The target was the bacterial FAD assembly factor SdhE, which helps attach the flavin cofactor to succinate dehydrogenase.

Target sequence: MESLSTFKKRLLYQSQHRGMREMDFLLGAFGERIQRMPRSELKEFEFLLSFSDQTLYSLFFDEGPLPEGVSKSLVKEVLTFKKM

Starting nanobody (VHH) sequence: EVQLLESGGGLVQPGGSLRLSCAASGRTDGIYVMGWFRQAPGKGREFVATIRLSDGSTYYGDSVKGRFTISRDNSKNTAYLQMNSLRAEDTAVYYCAALKLRPSVTLGVRVSIYWGQGTQVTVSS

In silico complex, binder last:
């Protein structure tokens, strides 16, 4: 079982190193929130990050569809940068 | 339409400081995050820093953490990047960026991103 601290570091690294600047900007700005997330929310975020840059770009910027299994509330939190 | 006006770039010696400004104008309602990227010769854009305008929460790229500070003045729709302890590796064109919330029929919200034209920072030995 991955420690909570290691899990957060891995997800932060993955969110910052997608290679698409729009994703790195949006997800980098969300990075402070990652530090405060419980494991259950981190698992939801991990699933979100598993989708391609093309899919996420469409979802975030181009009215693309919400992929099956992705939490609508989590996506809205990412887009609005909600505090915990 | 949002327009981002960057200023404050220039030539500075290693160890020196510069302060960049990015003022948003036009249809600025809904802007909620501002930040900076940079692009050095022969490299892609590198994330530098972001600030959430509602509460001032900040996040920094690893290469600048501890040396750069991002701040904002919400009354002027302006973000600032204080760059201290500058190194030759910090030489780049610095681009301001802003995120704006927009209505969406799919999720209730969506995001537009806007980029500045860039300002040159040169750290010369």
């Amino acid at each position: 079982m991955e420690s909570l601290s290691t899990f957060k570091k891995r997800l932060l690294y993955q969110s910052q190193h997608r290679g698409m600047r729009e994703m790195d900007f949006l997800l980098g700005a969300f990075g402070e929130r990652i530090q405060r997330m419980p494991r259950s929310e981190l698992k939801e975020f991990e699933f979100l990050l598993s989708f391609s840059d093309q899919t996420l770009y469409s979802l975030f910027f181009d009215e693309g569809p919400l992929p099956e299994g992705v939490s609508k509330s989590l996506v809205k939190e990412v887009l609005t940068f909600k505090k915990m | 339409e949002v327009q981002l006006l960057e200023s404050g770039g220039g030539l500075v010696q290693p160890g020196g400081s510069l302060r960049l400004s990015c003022a948003a104008s036009g249809r600025t309602d809904g802007i909620y995050v501002m930040g900076w990227f940079r692009q050095a010769p022969g490299k892609g854009r590198e994330f530098v820093a972001t600030i959430r305008l509602s509460d001032g929460s900040t996040y920094y790229g690893d290469s600048v953490k501890g040396r750069f500070t991002i701040s904002r003045d919400n009354s002027k729709n302006t973000a600032y990047l204080q760059m201290n302890s500058l190194r030759a590796e910090d030489t780049a064109v610095y681009y301001c960026a802003a995120l704006k919330l927009r209505p969406s029929v799919t999720l209730g919200v969506r995001v537009s991103i806007y980029w500045g034209q860039g300002t040159q920072v040169t750290v010369s030995s």

The site comprised a largely helical stretch around target F25, a segment spanning F60 to E63, and the C-terminal region around L79 and F81. Both chains are numbered sequentially, without antibody numbering conventions, and residues belong to the binder unless assigned to the target. All structures and binding outcomes were computational predictions, not measurements. Each variant was compared with its parent, the best design up to that point.

R52N changed a CDR2 arginine that hydrogen-bonded to the backbone of target F81 and lay against target K83. The prediction was for tighter binding, and the variant became the parent. N52 only grazed target F81, while framework F47 shifted from target F25 to G28. Removing a positive charge beside the target's lysines may have outweighed the lost hydrogen bond.

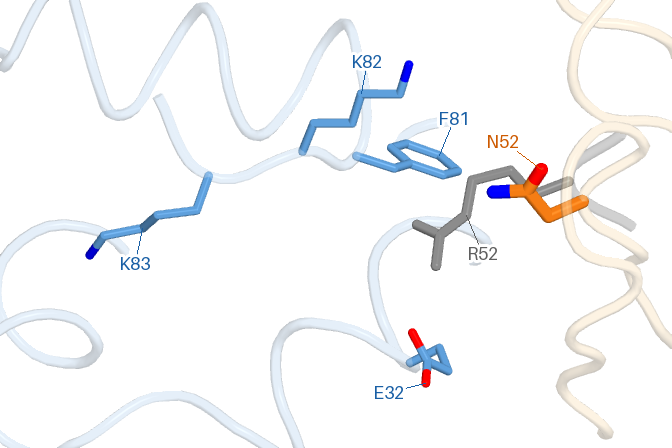
R52N near target E32, F81, K82 and K83, with the old side chain gray, the new one orange and target residues blue. These views use one predicted model apiece and draw its polar contacts as dashes; the text counts only contacts that most of the models share.

S54D/V105T changed a CDR2 serine with no consistent contact and a CDR3 valine that brushed target E63. With both in the sequence, predicted affinity rose, and both were kept. T105 hydrogen-bonded to target E63 through backbone and side chain, while D54 placed a negative charge near target K82. Either could have helped.

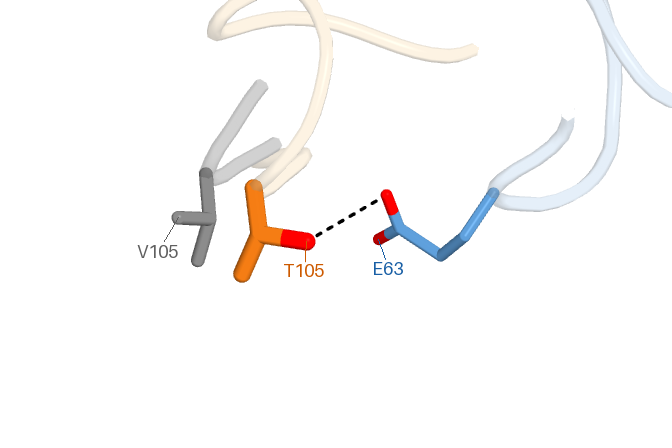
V105T beside target E63.

T105V removed the hydroxyl that had just bonded to target E63. This binder matched the parent in predicted binding, so T105 stayed. V105 retained the backbone hydrogen bond, and D54 formed a salt bridge with target K82. The hydroxyl thus appeared dispensable, pointing to S54D as the likelier source of the preceding gain.

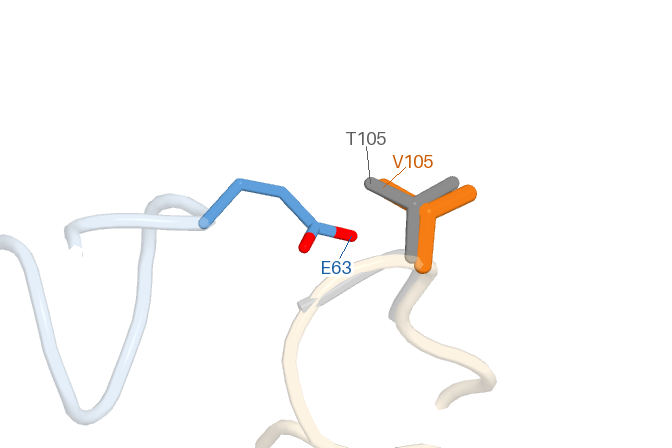
T105V beside target E63.

A97P/V109P replaced CDR3 residues resting on target F25 and L79, respectively. The pair seemed to diminish predicted affinity. P97 still met target F25, but P109 had little contact with target L79. Proline restricts the backbone and removes its amide hydrogen, so either change might have strained the loop.

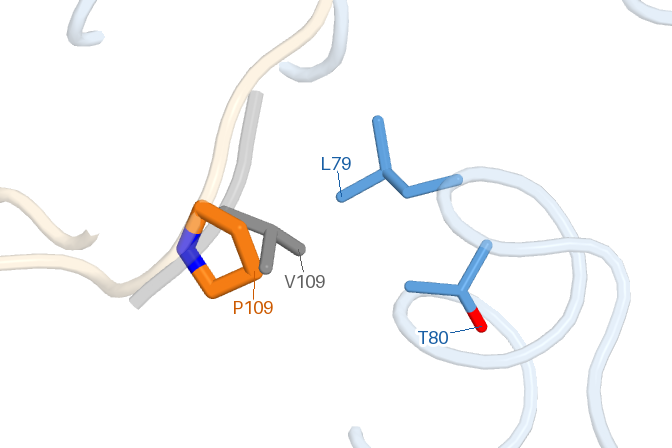
V109P near target L79 and T80.

V109L/V111F enlarged two CDR3 valines. Both touched target L79, and V111 also contacted target F61 and made a backbone hydrogen bond with target F60. Predicted binding fell sharply. L109 stayed on target L79 and F111 additionally reached target L26, V78 and F81, but Y32 lost target L79 and V33 lost target F25. The extra bulk probably displaced neighbors that already fitted well.

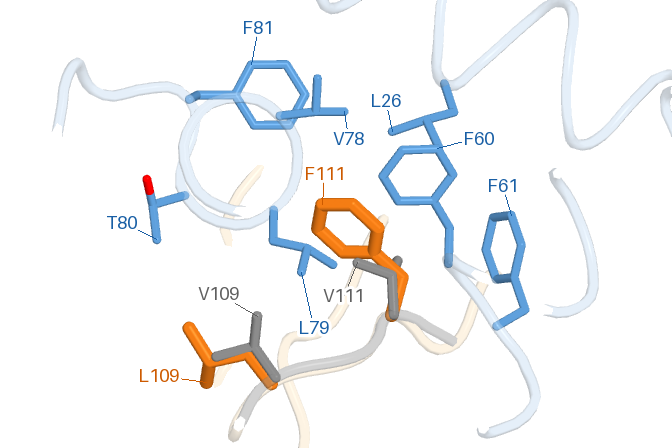
V109L/V111F among target L26, F60, F61, V78, L79, T80 and F81.

S57G/V111T changed a CDR2 serine that skimmed target E32 and the valine seated on target F61 and L79. With these in place, predicted affinity was essentially unchanged, and the parent stood. G57 made no lasting contact, whereas T111 preserved the packing and the backbone bond to target F60. Threonine's valine-like shape probably explained the tolerance.

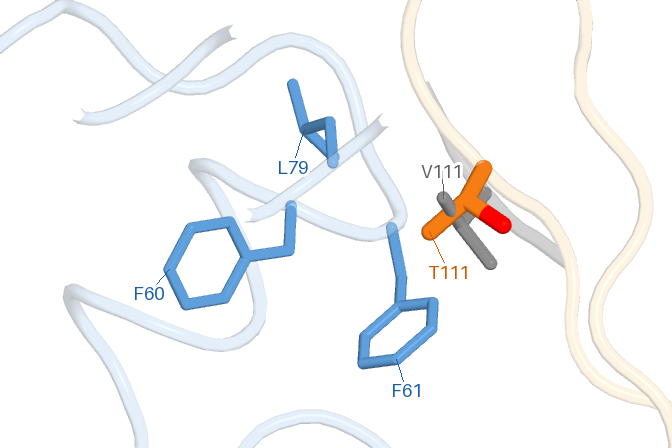
V111T with target F60, F61 and L79.

Y32R/N52F replaced the CDR1 tyrosine that covered target L79, T80 and F81 and bonded to the L79 backbone, along with the asparagine near target F81. This binder was predicted to fall far short of the parent. R32 bonded to the target T80 backbone but left L79, F52 reached target A29, R33 and F81, and F47 lost its contacts. Losing the ring at 32 or crowding at 52 could have been responsible.

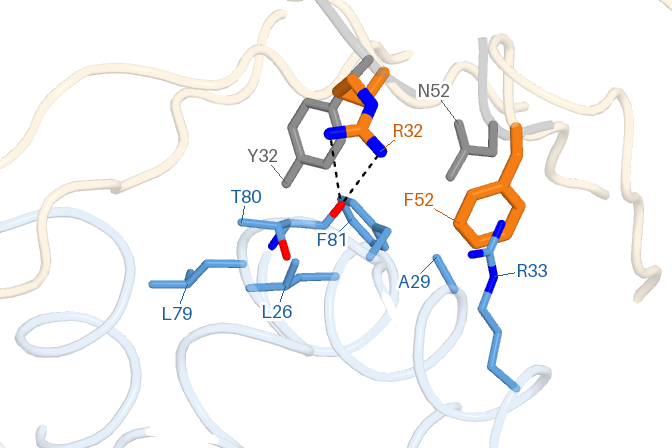
Y32R/N52F near target L26, A29, R33, L79, T80 and F81.

Y59R/I113V changed a CDR2 tyrosine that touched target L12, G31 and E32 and hydrogen-bonded to Q16, and a CDR3 isoleucine lying on target E22 and F25. The pair appeared to enhance predicted affinity and was carried forward. R59 lay along target Q16 and G28, bonding to the G28 backbone, and V113 added target F61. The smaller valine may have seated CDR3 better, though the two contributions were not separated.

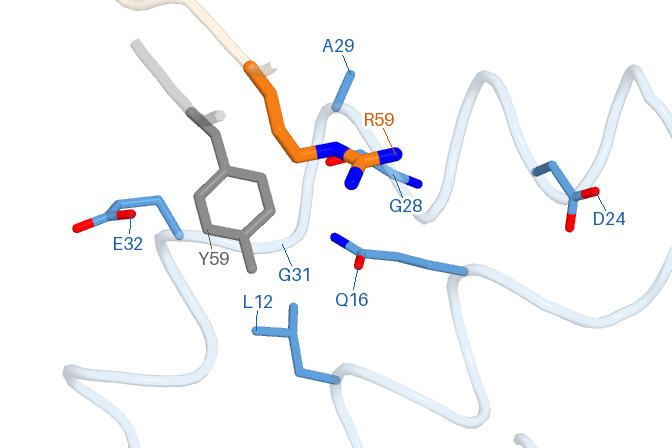
Y59R near target L12, Q16, D24, G28, A29, G31 and E32.

Y32L/L107G removed the ring over target L79 to F81 and a CDR3 leucine that rested on target K72 and made a backbone hydrogen bond to K76. The prediction was for much weaker binding. The complex could not be placed reliably, leaving no contacts to interpret. Lost packing and a floppier loop were both plausible causes.

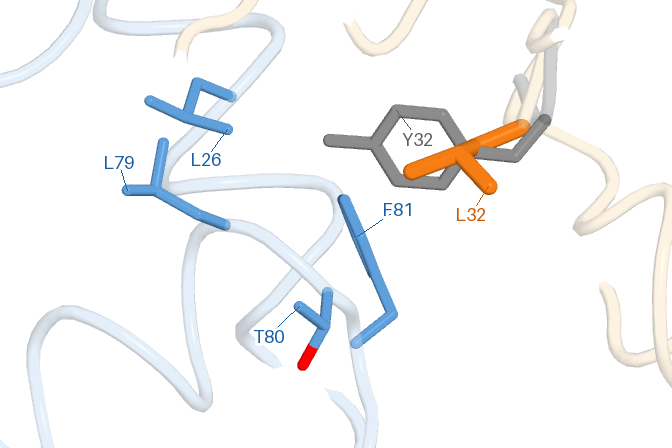
Y32L near target L26, L79, T80 and F81.

S104N altered a CDR3 serine hydrogen-bonded to target E63. Once asparagine was in the sequence, predicted affinity was lower. N104 still bonded to target E63, so the contacts did not explain the decline.

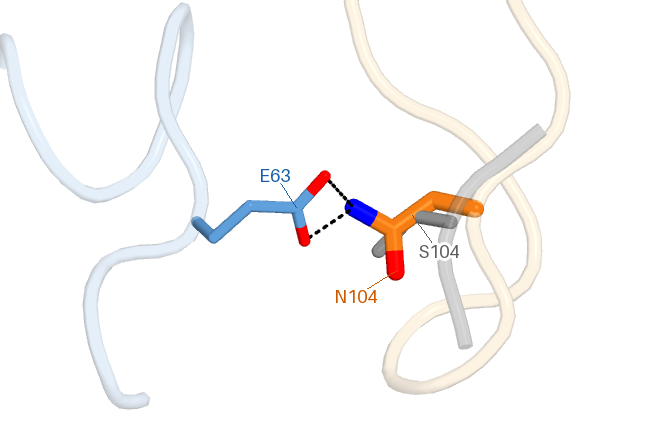
S104N beside target E63.

R102K/V109E changed a CDR3 arginine that bonded to the target F61 backbone and formed a salt bridge with E63, and the valine now against target K76 and T80. The variant greatly underperformed the parent in predicted binding. K102 kept the backbone bond but not the salt bridge, and E109 only skirted target L79 and T80. Both the lost ion pair and a carboxylate beside nonpolar surface may have been costly.

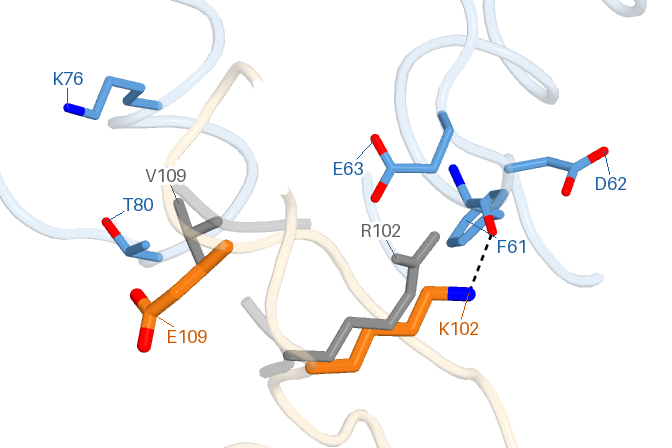
R102K/V109E near target F61, D62, E63, K76 and T80.

V109E/V113W combined the same replacement beside target K76 and T80 with a change to the valine on target E22, F25 and F61. The pair seemed to reduce predicted affinity severely. E109 hardly reached the target. W113 kept the valine's partners, but Y32, L99 and L101 lost target F81, L26 and T80, respectively. The indole may have propped the interface open, although V109E was common to both of these losses.

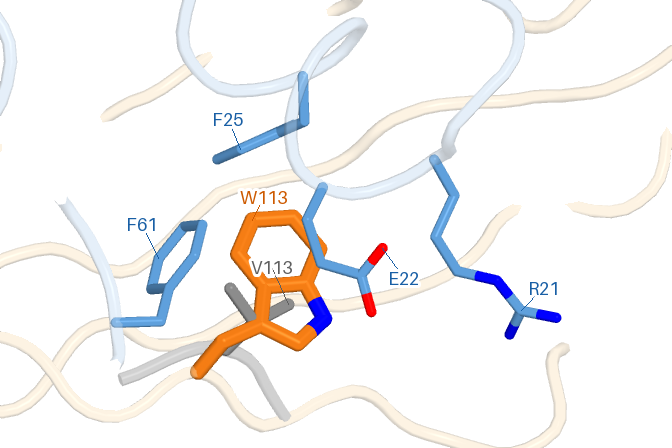
V113W among target R21, E22, F25 and F61.

L107P replaced the leucine that touched target K72 and bonded through its backbone to target K76. Predicted binding went down. P107 contacted target K72, V75, K76 and L79, but the hydrogen bond disappeared. Broader packing apparently did not compensate for that loss or for the constrained backbone.

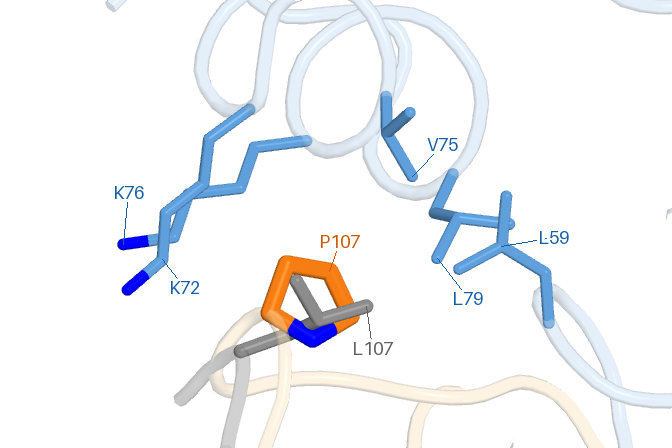
L107P near target L59, K72, V75, K76 and L79.

S104R/R110M changed two CDR3 partners of target E63. S104 hydrogen-bonded to it, while R110 formed a salt bridge with it and bonded to the backbone of target S58, L59, D62 and G64. With both changes, predicted affinity was far lower. R104 merely leaned on target E63, and M110 on F61 to E63. Methionine cannot reproduce arginine's polar network, and the new arginine evidently did not restore it.

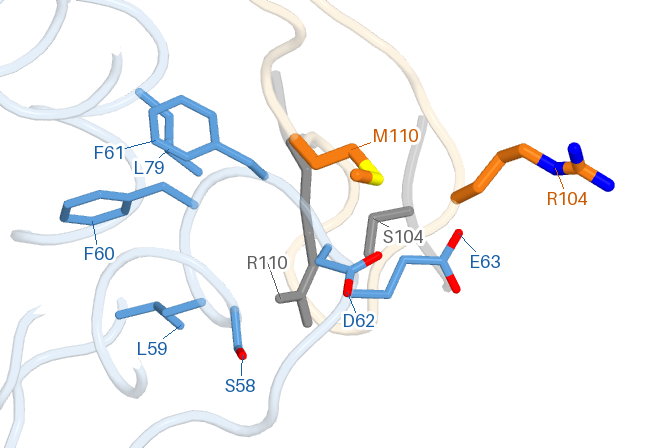
S104R/R110M near target S58, L59, F60, F61, D62, E63 and L79.

V33Y/R59L changed a CDR1 valine on target F25, A29 and F81 and the arginine bonded to the target G28 backbone. This binder trailed the parent in predicted affinity. Y33 gained no new partners despite its size, and L59 moved to target A29 and E32 without a hydrogen bond. Crowding at 33 or a poorer match to the helix at 59 could have accounted for this.

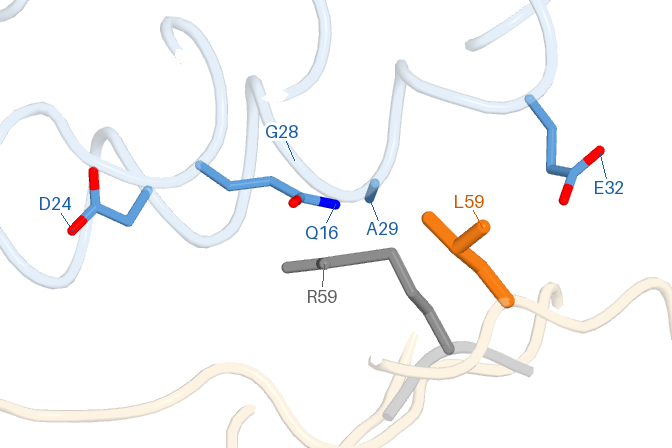
R59L near target Q16, D24, G28, A29 and E32.

L99F enlarged a CDR3 leucine lying on target F25 and L26. It appeared to weaken predicted affinity greatly. F99 added target F81, but the nanobody shifted, V33 lost target F25 and R59 lost its backbone bond. The ring was probably too large for this central position.

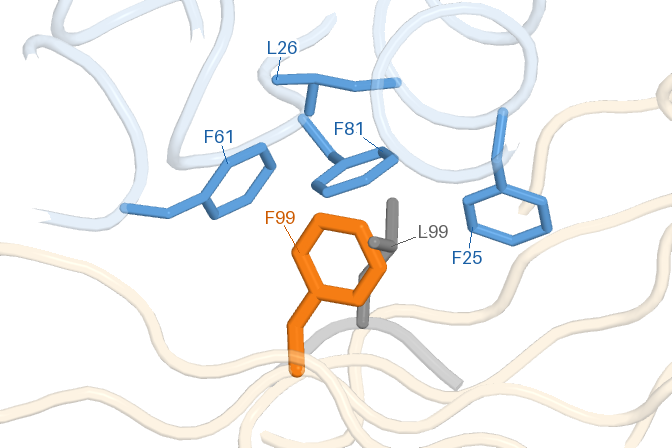
L99F among target F25, L26, F61 and F81.

Y32F/G35R removed the hydroxyl bonded to the target L79 backbone and replaced a CDR1 glycine in marginal contact with target F25. The prediction was a steep drop in binding. No dependable arrangement of the complex emerged. A long, charged side chain where glycine had faced a hydrophobic patch was the likelier cause, though neither change was tested alone.

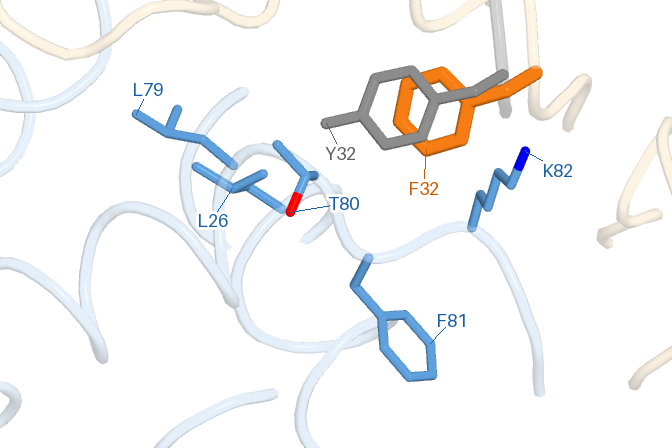
Y32F near target L26, L79, T80, F81 and K82.

T50H/S104N changed a CDR2 threonine on target F25 and A29 and the serine bonded to target E63. With both present, predicted affinity stayed about level, and the parent was retained. H50 left target F25 but hydrogen-bonded to target E32, while N104 nearly lost target E63 and T105 gained a bond to it. Since S104N alone had been unfavorable, H50 may have offset it.

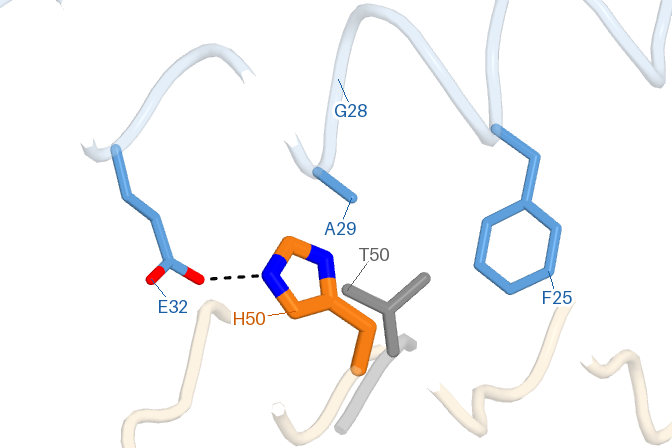
T50H near target F25, G28, A29 and E32.

Y32F/R59Y removed the hydroxyl bonded to the target L79 backbone and restored tyrosine in place of the arginine on target Q16 and G28. The variant was predicted to outbind the parent and was adopted. F32 kept target T80 and F81, and Y59 lay on target G31, E32 and Q35. Framework R45 moved away from the like charge of target R21, forming a salt bridge with target D24 and a hydrogen bond to the G19 backbone. This better charge pairing may have driven the gain, which could not be assigned to either change. The tolerance of F32 further implicated G35R in the earlier loss.

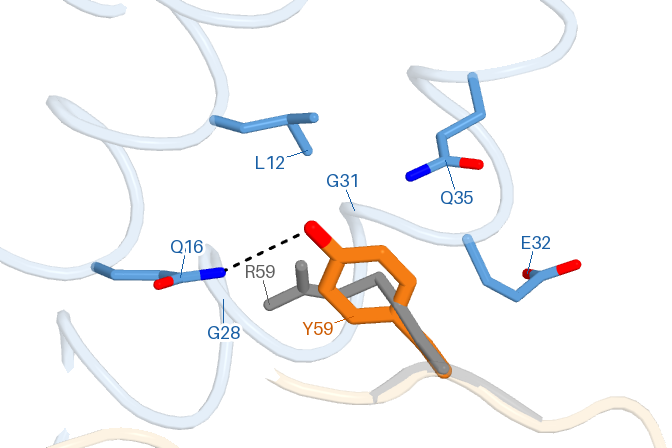
R59Y near target L12, Q16, G28, G31, E32 and Q35, with the old binder superposed on the new pose.

That variant, Y32F/R52N/S54D/V105T/I113V relative to the start, was the best overall, with a confidently modelled interface and far stronger predicted binding than the starting nanobody.

Final sequence: EVQLLESGGGLVQPGGSLRLSCAASGRTDGIFVMGWFRQAPGKGREFVATINLDDGSTYYGDSVKGRFTISRDNSKNTAYLQMNSLRAEDTAVYYCAALKLRPSTTLGVRVSVYWGQGTQVTVSS

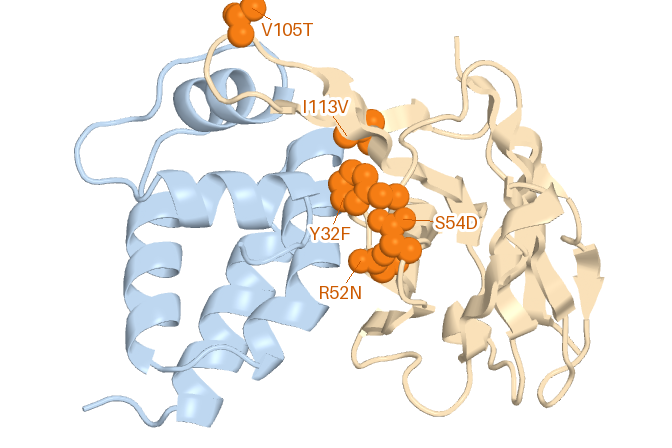
The final complex, with the target pale blue, the binder pale orange and side chains differing from the start as orange spheres.

Overall, the predictions favored a close, uncrowded fit over the hydrophobic surface of target F25, L26, F61, L79 and F81. It was covered by modest aliphatic residues at 33, 97, 99, 109, 111 and 113, an aromatic ring at 32, and framework F37 and W115. Position 111 held a backbone bond to target F60 and accepted valine or the similarly shaped threonine, while F47 and Y59 covered the target helix around G28.

At the margins, the favored designs complemented the target's charges. R110 and the hydrogen-bonding residues at 104 to 106 surrounded target E63, and R45 paired with target D24. Near target K82 and K83, the predictions preferred a small neutral residue at 52 and probably an acid at 54.

They disfavored phenylalanine at 99, proline at 107 and, without a compensating change, asparagine at 104. Evidence from paired changes also argued, less directly, against bulk at 33, 35, 111 or 113, glutamate at 109, loss of the ring at 32, and replacement of R102 or R110. Additional contacts did not help when they came at the expense of the surrounding fit.